# Antibody variants against a DUF1508 domain-containing protein from Flavobacteriaceae

Target sequence: MIKIDKKKGGLFQFKLKSNNGRTLLKSIPFSSKEKLDNTLNDIKALKGAKAKLFERKTNTDGKFLVELKNSVGEIVGSSGLYSSEAGMENGILNITNSIELGIK

Starting Fv, with VH and VL each numbered sequentially: VH: EVQLVQSGAEVKKPGESLKISCKGSGYSFTSFPIGWVRQMPGKGLEWMGIINPALSKTRYSPSFQGQVTISADKSISTAYLQWSSLKASDTAMYYCARVIGESISKLAFGYWGQGTLVTVSS VL: QSVLTQPPSVSGAPGQRVTISCTGSSSNIGGPHGVHWYQQLPGTAPKLLIYGDNKRPSGVPDRFSGSKSGTSASLAITGLQSEDEADYYCQSFEVILMASVFGGGTKLTVL

Computed backbone of the complex, before any changes:
């Protein structure tokens, strides 16, 4: 499920949410709704290359997160922190499902 | 050895069209995005845009959106930069460059073409 | 003006240390995209010196180092040599533009 919020300063953000409304990933701020929509369409078109959508990271505190990439490898969003690699991998599955189901 | 070889220098008049090329070799062409960089005489580097050749997906700097077309022909491992109508202000050196990897920290331009000097004068 | 601000010039004597700053904002350097640095010798194509804030590609001497703090990045050159005389550019992704940007460039003169 995808939620689009208008932020302070006229910026736009999308959030990828679980079925129970928990935020799985927040996008970068976009300067227009059109840029946000184009980015969502771009990442949806990558469904055949889903392994390239995500960059897995460990922060300085040993927590795990993923960054969402567009078709040219630029960061367009970031997950929350996970305490384990398994939790992060499950988060990736849920984020992927949110992308596939959220815009129909 | 990764190499990017660009087409030769061009001398054009305002209003003419132009398509310059960047041929990649020594690597899998479709595995890495290629960007284009402008350098006007005596000036700094300007990021113009980038293409993923596998998907034919492009992203442009706002300054160049609608001003140029970036494309690729993956069957001949070649990226292109083209203008439909050149202006005198398009006079510059143009570089193509390949990123060093797919990770975010590796979207740096690690391999550069030799440059193509485009001169537009009446 | 450039989105990323560099001093127009810096200078140093052989053997000295110089730093080149790259100042931006939370929408570029302060974000997660990494800062990259390039050297351009006169009449040549740029060459990658530093990627991802502080990493050196193979073949770049360890007297070149990069760092990032907050919304600023810095390139340090120690043991300055005459062949280091060049233009230096930083690069970062700017989320407001949805595009990468270069700094305005810094001319390094070796005295």
């Amino acid at each position: 499920m995808i939620k689009i919020d208008k932020k302070k300063g006229g910026l736009f953000q999308f959030k990828l949410k679980s079925n129970n409304g928990r935020t799985l990933l927040k996008s970068i701020p976009f300067s227009s709704k059109e840029k946000l929509d184009n980015t969502l369409n771009d990442i949806k078109a990558l469904k055949g290359a889903k392994a390239k959508l995500f960059e897995r990271k460990t922060n300085t505190d040993g927590k795990f997160l993923v960054e969402l990439k567009n078709s040219v490898g630029e960061i367009v969003g970031s997950s929350g922190l996970y305490s384990s690699e398994a939790g992060m991998e499950n988060g990736i599955l849920n984020i992927t499902n949110s992308i596939e189901l959220g815009i129909k | 050895e990764v190499q990017l070889v660009q087409s030769g220098a061009e001398v054009k008049k305002p209003g003419e069209s132009l398509k310059i090329s960047c041929k990649g070799s020594g690597y899998s062409f479709t595995s890495f995005p290629i960007g284009w960089v402008r350098q006007m005489p005596g000036k700094g580097l300007e990021w113009m845009g980038i293409i993923n050749p596998a998907l034919s997906k492009t992203r442009y700097s706002p300054s160049f959106q609608g001003q140029v077309t970036i494309s690729a022909d993956k069957s001949i491992s070649t990226a292109y930069l083209q203008w439909s109508s050149l202006k005198a202000s398009d006079t510059a050196m143009y570089y193509c460059a390949r990123v060093i990897g797919e990770s975010i920290s590796k979207l740096a331009f690690g391999y550069w073409g030799q440059g193509t000097l485009v001169t537009v004068s009446s | 003006q450039s989105v990323l601000t560099q001093p127009p010039s810096v200078s140093g004597a052989p053997g000295q240390r110089v730093t080149i700053s790259c100042t931006g904002s939370s929408s570029n350097i302060g974000g997660p995209h990494g800062v990259h640095w390039y050297q351009q010798l006169p009449g040549t194509a740029p060459k990658l010196l530093i990627y991802g804030d502080n990493k050196r590609p193979s073949g770049v001497p360890d007297r070149f180092s990069g760092s990032k703090s907050g919304t600023s990045a810095s390139l340090a050159i120690t043991g300055l040599q005459s062949e280091d005389e060049a233009d230096y550019y930083c690069q970062s992704f700017e989320v407001i533009l949805m595009a990468s940007v270069f700094g305005g460039g810094t001319k390094l003169t070796v005295l």

All structures and outcomes described here are computed by a model, and none has been measured.

## Around the target's Ser71 to Glu74 loop

The first design combines VH Leu107His with VL Ile96Thr/Met98Phe and ranks far lower than its parent sequence, the starting Fv. Originally VH Leu107 rests against target Gly73, VL Met98 lies on target Phe30, and the backbone of VL Ile96 hydrogen bonds to target Ser31. The model cannot place the variant reliably, and the loss cannot be assigned to any one replacement.

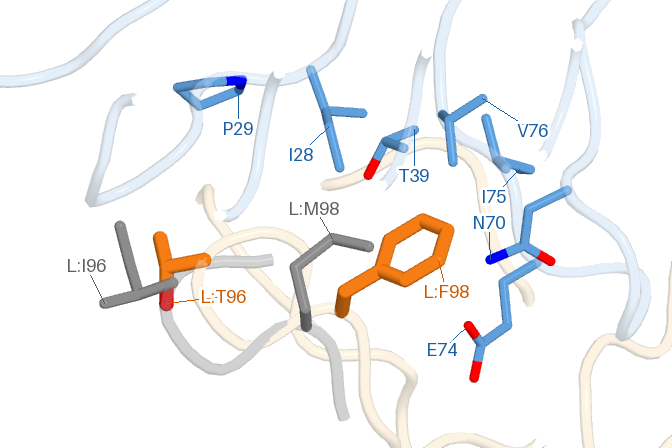
VL Ile96Thr/Met98Phe overlaid on the parent pose near target Ile28, Pro29 and Glu74, with old side chains gray, new ones orange and target residues blue. Only one of the repeated predictions is pictured each time, with dashes for its possible hydrogen bonds; only those that persist from model to model count as bonds in the text.

VH Pro33Lys brings a large predicted loss. The proline, in CDR-H1, sits against target Val72, and with lysine no dependable complex emerges. A long, charged side chain is probably a poor partner for this small hydrophobic group.

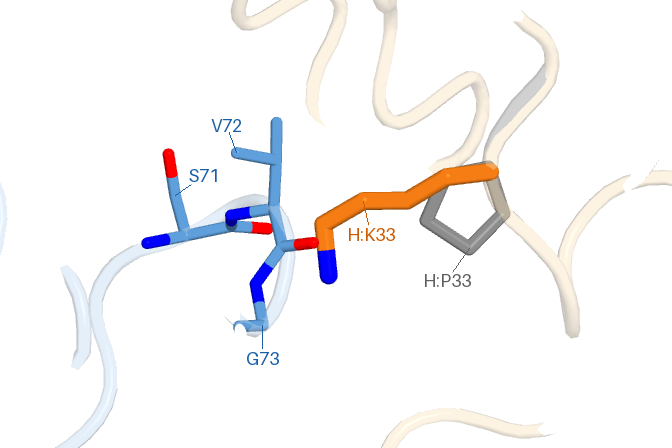
VH Pro33Lys superimposed on the parent pose beside target Ser71, Val72 and Gly73.

With VH Lys57His, computed binding is essentially unchanged. Histidine keeps this CDR-H2 position against target Ser71 and adds hydrogen bonds to it and to target Asp42, while VL Val95 loses touch with target Pro29. The new bonds may only repay the cost of displacing water from polar groups. The parent sequence keeps lysine.

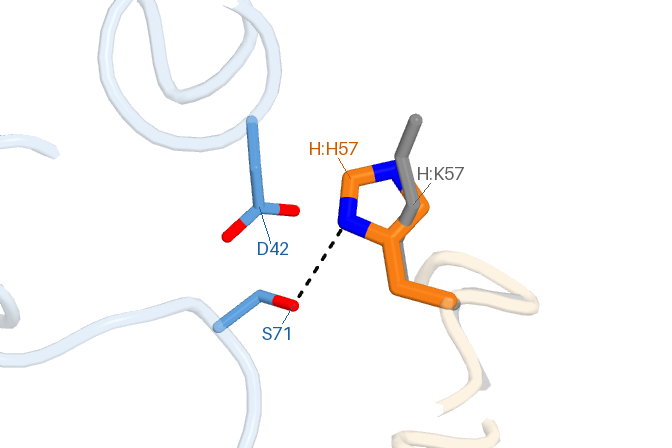
VH Lys57His with target Asp42 and Ser71.

The VH Asn52Leu design is much less likely to bind, by the model. Asparagine hydrogen bonds to the backbone of target Ser71, whereas the variant has no well-defined placement. Leucine is similar in size but has no amide, which suggests that the polar link matters.

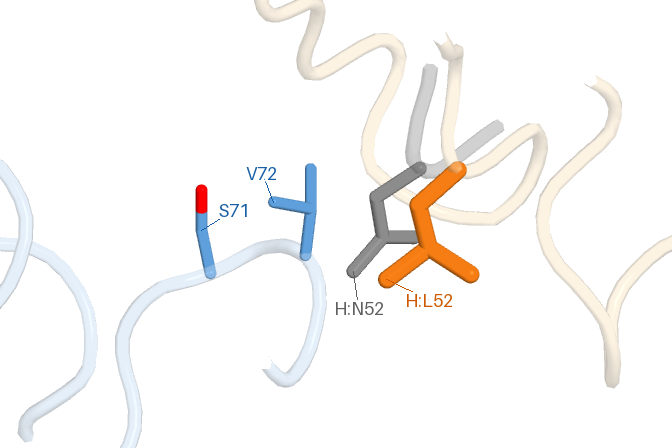
VH Asn52Leu next to target Ser71 and Val72.

Combining VH Asn52Val/Arg59Lys with VL Phe93Leu sends computed binding sharply down. In the parent sequence, VH Arg59 lies against target Val72 and forms a salt bridge with target Glu74, which VL Phe93 also touches. The new geometry is uncertain. Valine cannot make asparagine's side-chain bond to target Ser71, a plausible cause, though the shorter lysine and the missing aromatic ring could also contribute.

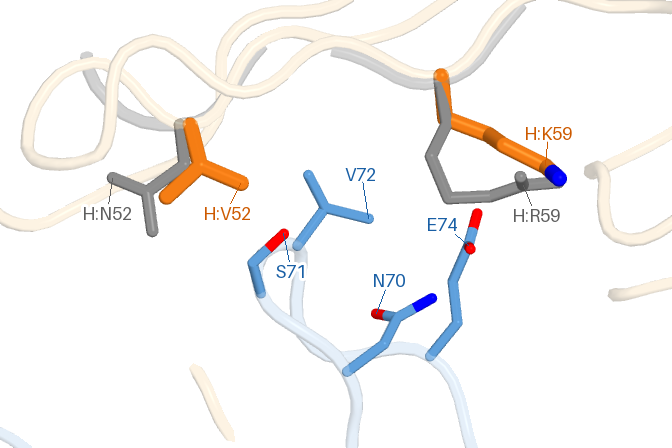
VH Asn52Val/Arg59Lys overlaid on the parent pose at target Ser71, Val72 and Glu74.

VH Arg59Thr with VL Phe93Gln/Val95Gly ranks far lower. The design gives up the charge and the ring that meet target Glu74, along with the valine that covers target Ile28 and Pro29. No trustworthy arrangement is predicted, perhaps because several supports disappear together. The starting Fv remains the parent sequence.

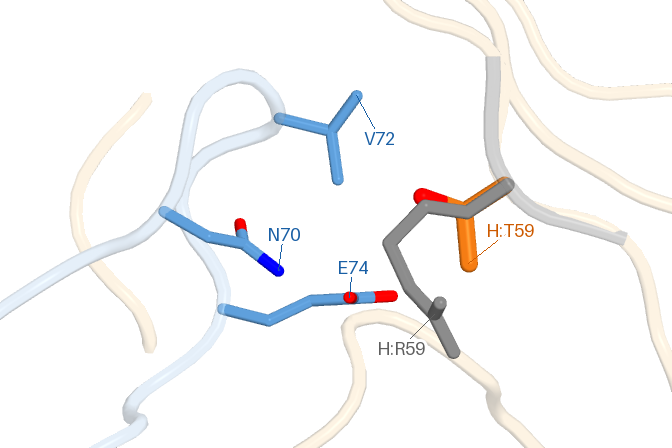
VH Arg59Thr set onto the parent pose near target Asn70, Val72 and Glu74.

## CDR-H3 and the flanks of the site

VH Ser103Tyr gives a predicted gain and becomes the parent sequence. Serine only grazes target Glu55, while tyrosine packs against it, probably because the ring spans a gap that serine cannot. Other contacts shift too: VH Asn52 takes over from VH Pro33 against target Val72, VH Leu107 reaches target Glu74, and VH Ile104 eases away from target Glu55 and Ile75. The gain comes despite VH Lys106 approaching the like charge of target Lys57.

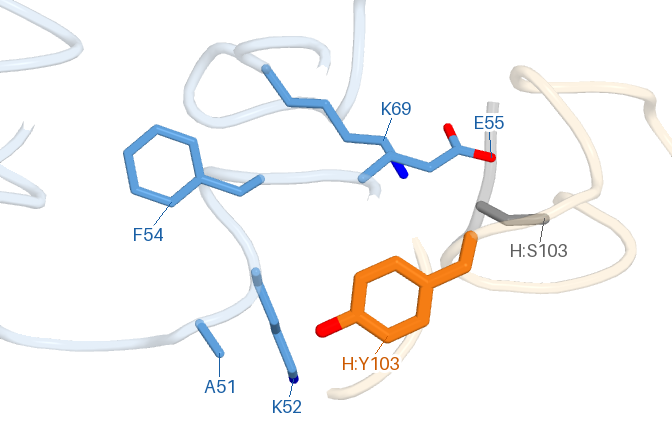
VH Ser103Tyr among target Ala51, Lys52, Glu55 and Lys69.

VL Ile96Leu ranks about level with the new parent sequence and is not adopted. Both residues hydrogen bond to target Ser31 through their backbone, so the branching of the side chain seems to matter little.

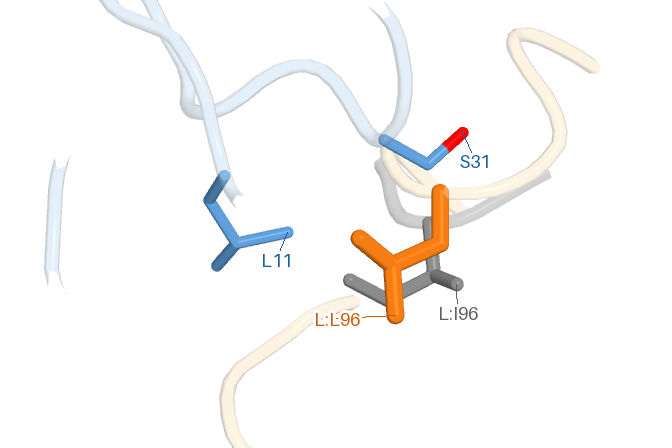
VL Ile96Leu beside target Leu11 and Ser31.

For VH Ile50Leu/Glu102Arg with VL Phe93Met, the predicted loss is large. VH Glu102 forms a salt bridge with target Lys52 and a backbone hydrogen bond to target Lys69, so arginine would bring positive charge toward two lysines. Repulsion is a reasonable guess, but the variant cannot be positioned with confidence, and its other replacements alter side chains that meet target Val72 and Glu74.

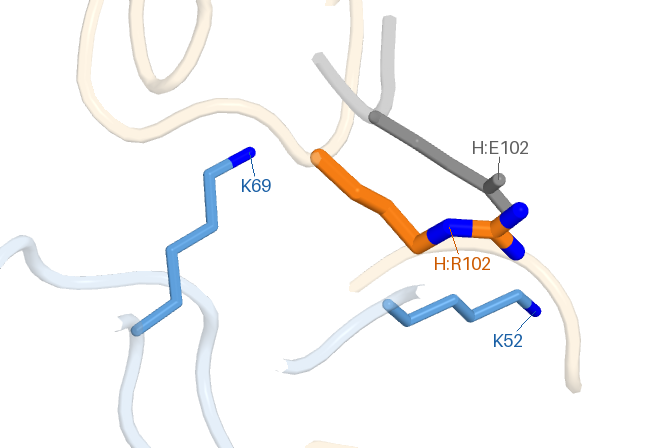
VH Glu102Arg overlaid on the parent pose with target Lys52 and Lys69.

VH Lys57Glu makes the Fv far less likely to bind, by the model. Lysine leans on target Ser71, and the glutamate variant finds no reliable fit. Since histidine is tolerated here in the starting Fv, the likelier problem is an acid placed near target Asp42, more than the absence of lysine.

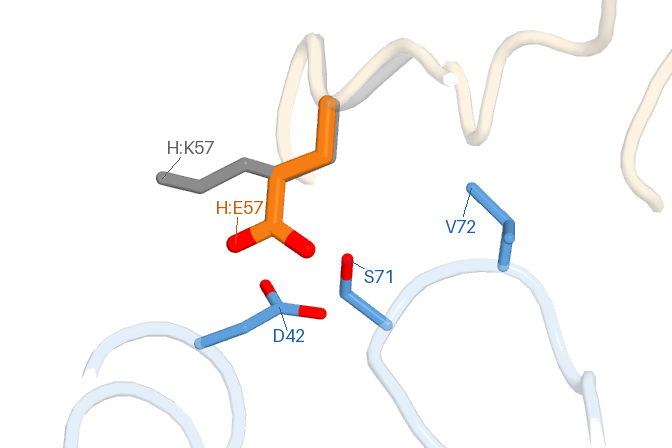
VH Lys57Glu superimposed on the parent pose near target Asp42, Ser71 and Val72.

With VH Glu102Gln/Tyr103Thr and VL Pro32Phe, computed binding goes down steeply. Glutamine lacks the charge that pairs with target Lys52, and threonine lacks the ring that meets target Glu55. Phenylalanine adds bulk where proline only brushes target Glu67 and Ile75. Any of these could matter, and the modelled complex is too uncertain to say more.

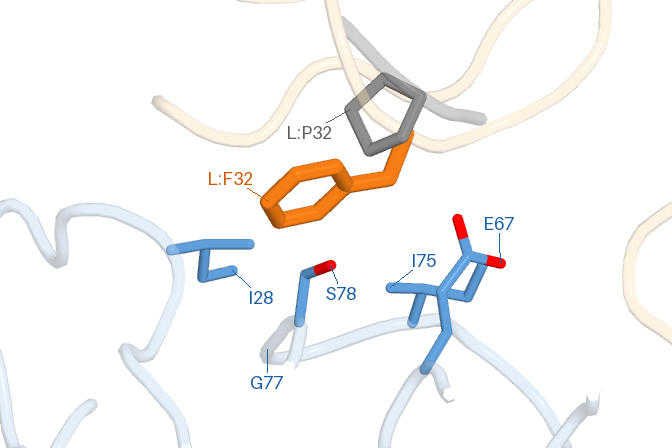
VL Pro32Phe near target Ile28, Glu67 and Ile75.

VH Ile104Gly ranks higher and is carried forward. In the parent sequence, isoleucine makes only glancing contact with target Glu55, and glycine does the same, so the contacts do not explain the gain. Shedding an underused side chain may let CDR-H3 settle more comfortably.

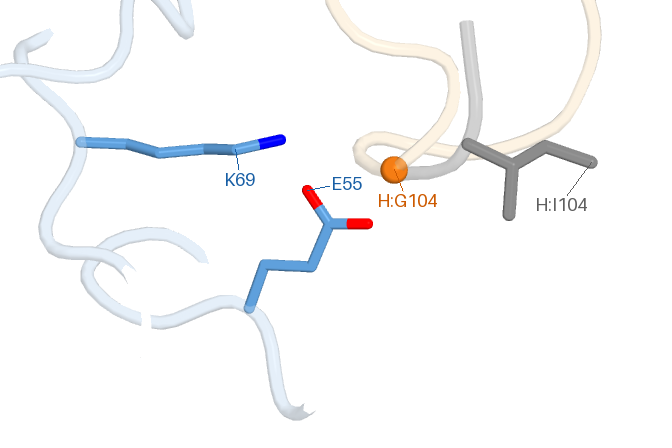
VH Ile104Gly with target Glu55 and Lys69.

## Side chains facing target Val72 to Ile75

VH Ile50Phe produces a large predicted loss. Like isoleucine, the ring touches target Val72, and it also reaches target Glu74. CDR-H3 gains contacts with target Lys69 and Gly73 as well. However, VH Arg59 comes off target Val72, and VH Lys106 moves away from target Lys57 and loses its salt bridge to target Glu67. The extra bulk appears to displace interactions worth more than those it adds.

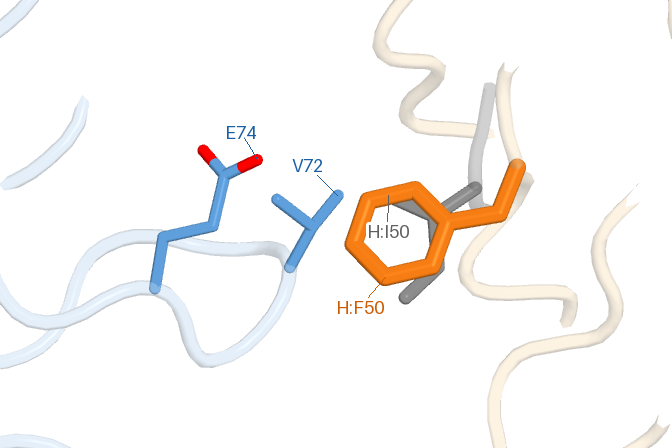
VH Ile50Phe beside target Val72 and Glu74.

After VH Leu107Gly, computed binding falls a long way. Leucine covers target Gly73 and Glu74, whereas glycine holds no lasting contact with the target. VH Pro33 returns to target Val72, but this apparently does not make up for the lost packing.

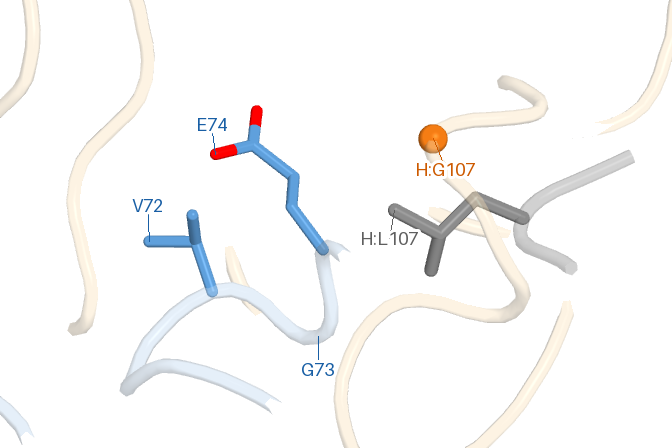
VH Leu107Gly facing target Val72, Gly73 and Glu74.

The design with VH Arg59Ala/Tyr103Phe and VL Phe93Tyr is less likely to bind, by the model. Alanine loses arginine's salt bridge to target Glu74 and scarcely reaches target Val72, and the bridge from VH Lys106 to target Glu67 also goes. VH Phe103 settles on target Lys52, where tyrosine now only skims target Glu55 and Lys69. VL Tyr93 stays on target Glu74, and VL Met98 picks up target Lys35. The missing charge pairs are a plausible cause, though no replacement is isolated.

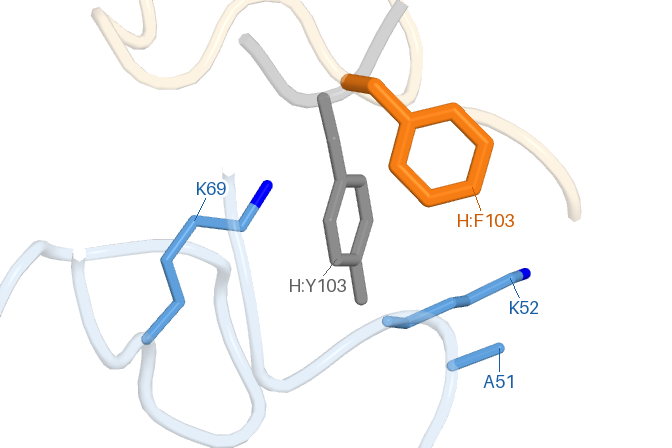
VH Tyr103Phe among target Ala51, Lys52 and Lys69.

VH Leu107Gly with VL His33Asn/Ile96Leu yields a predicted gain, and all three enter the parent sequence. Glycine again gives up leucine's contacts. VL Asn33 keeps histidine's packing on target Ile75 and the hydrogen bond to its backbone, and also lies against target Glu74. The backbone of VL Leu96 bonds to target Ser31 but no longer to target Lys35.

Nearby, VH Pro33 meets target Val72 in place of VH Asn52 and Arg59, VH Asn52 replaces VH Lys57 in packing on target Ser71, and VH Leu55 reaches target Leu46. Because VH Leu107Gly alone ranks far lower on the same parent sequence, the VL pair reverses the outcome. VL Asn33 may compensate at target Glu74, but it is not tested alone.

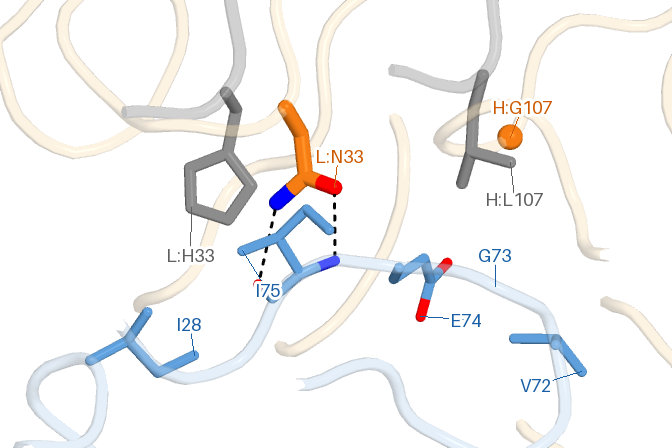
VL His33Asn and VH Leu107Gly around target Gly73, Glu74 and Ile75.

VH Pro33Asp ranks far lower and is set aside. Aspartate still touches target Val72, but VH Leu55 leaves target Leu46, VH Tyr103 leaves target Ala51, and VH Lys106 loses its backbone hydrogen bond with target Gly73. Lysine and aspartate both fare badly here, which suggests that the position needs proline's nonpolar surface, its rigidity, or both.

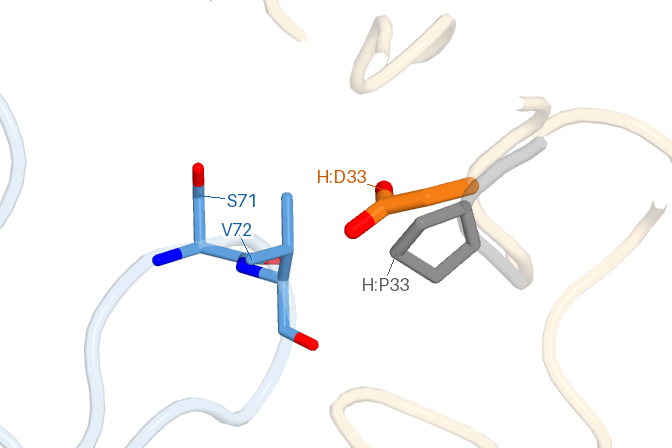
VH Pro33Asp next to target Ser71 and Val72.

## The whole interface

The best design carries VH Ser103Tyr/Ile104Gly/Leu107Gly and VL His33Asn/Ile96Leu. It ranks far higher than the starting Fv, and the model is confident of its interface.

Final sequence: VH: EVQLVQSGAEVKKPGESLKISCKGSGYSFTSFPIGWVRQMPGKGLEWMGIINPALSKTRYSPSFQGQVTISADKSISTAYLQWSSLKASDTAMYYCARVIGEYGSKGAFGYWGQGTLVTVSS VL: QSVLTQPPSVSGAPGQRVTISCTGSSSNIGGPNGVHWYQQLPGTAPKLLIYGDNKRPSGVPDRFSGSKSGTSASLAITGLQSEDEADYYCQSFEVLLMASVFGGGTKLTVL

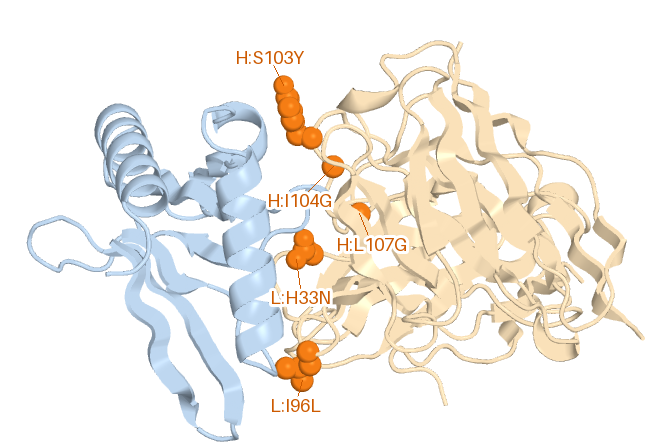
The final complex, with the target pale blue, the binder pale orange and side chains that differ from the start as orange spheres.

The predictions favor a binder that encloses the target loop from Ser71 to Ile75. Target Val72 suits compact nonpolar partners, VH Pro33 and Ile50. Small amides, VH Asn52 and VL Asn33, hydrogen bond to the backbone at either end of this stretch. Target Glu74 takes a positive charge from VH Arg59 and an aromatic neighbor in VL Phe93.

Around that center, the model prefers tyrosine to serine at VH 103, where the ring ends up on target Ala51 and Lys52, with glycine beside it at VH 104. VH Lys106 pairs with target Glu67, and the hydrophobic VL Val95 and Met98 cover target Ile28 and Phe30, though none of these three is varied alone.

The predictions disfavor charge at VH 33, a bulky ring at VH 50, a nonpolar residue at VH 52 and an acid at VH 57. Designs that replace VH Arg59 or Glu102 also rank lower, always with other replacements present. Glycine at VH 107 is favored only alongside the VL replacements, so they are best carried together.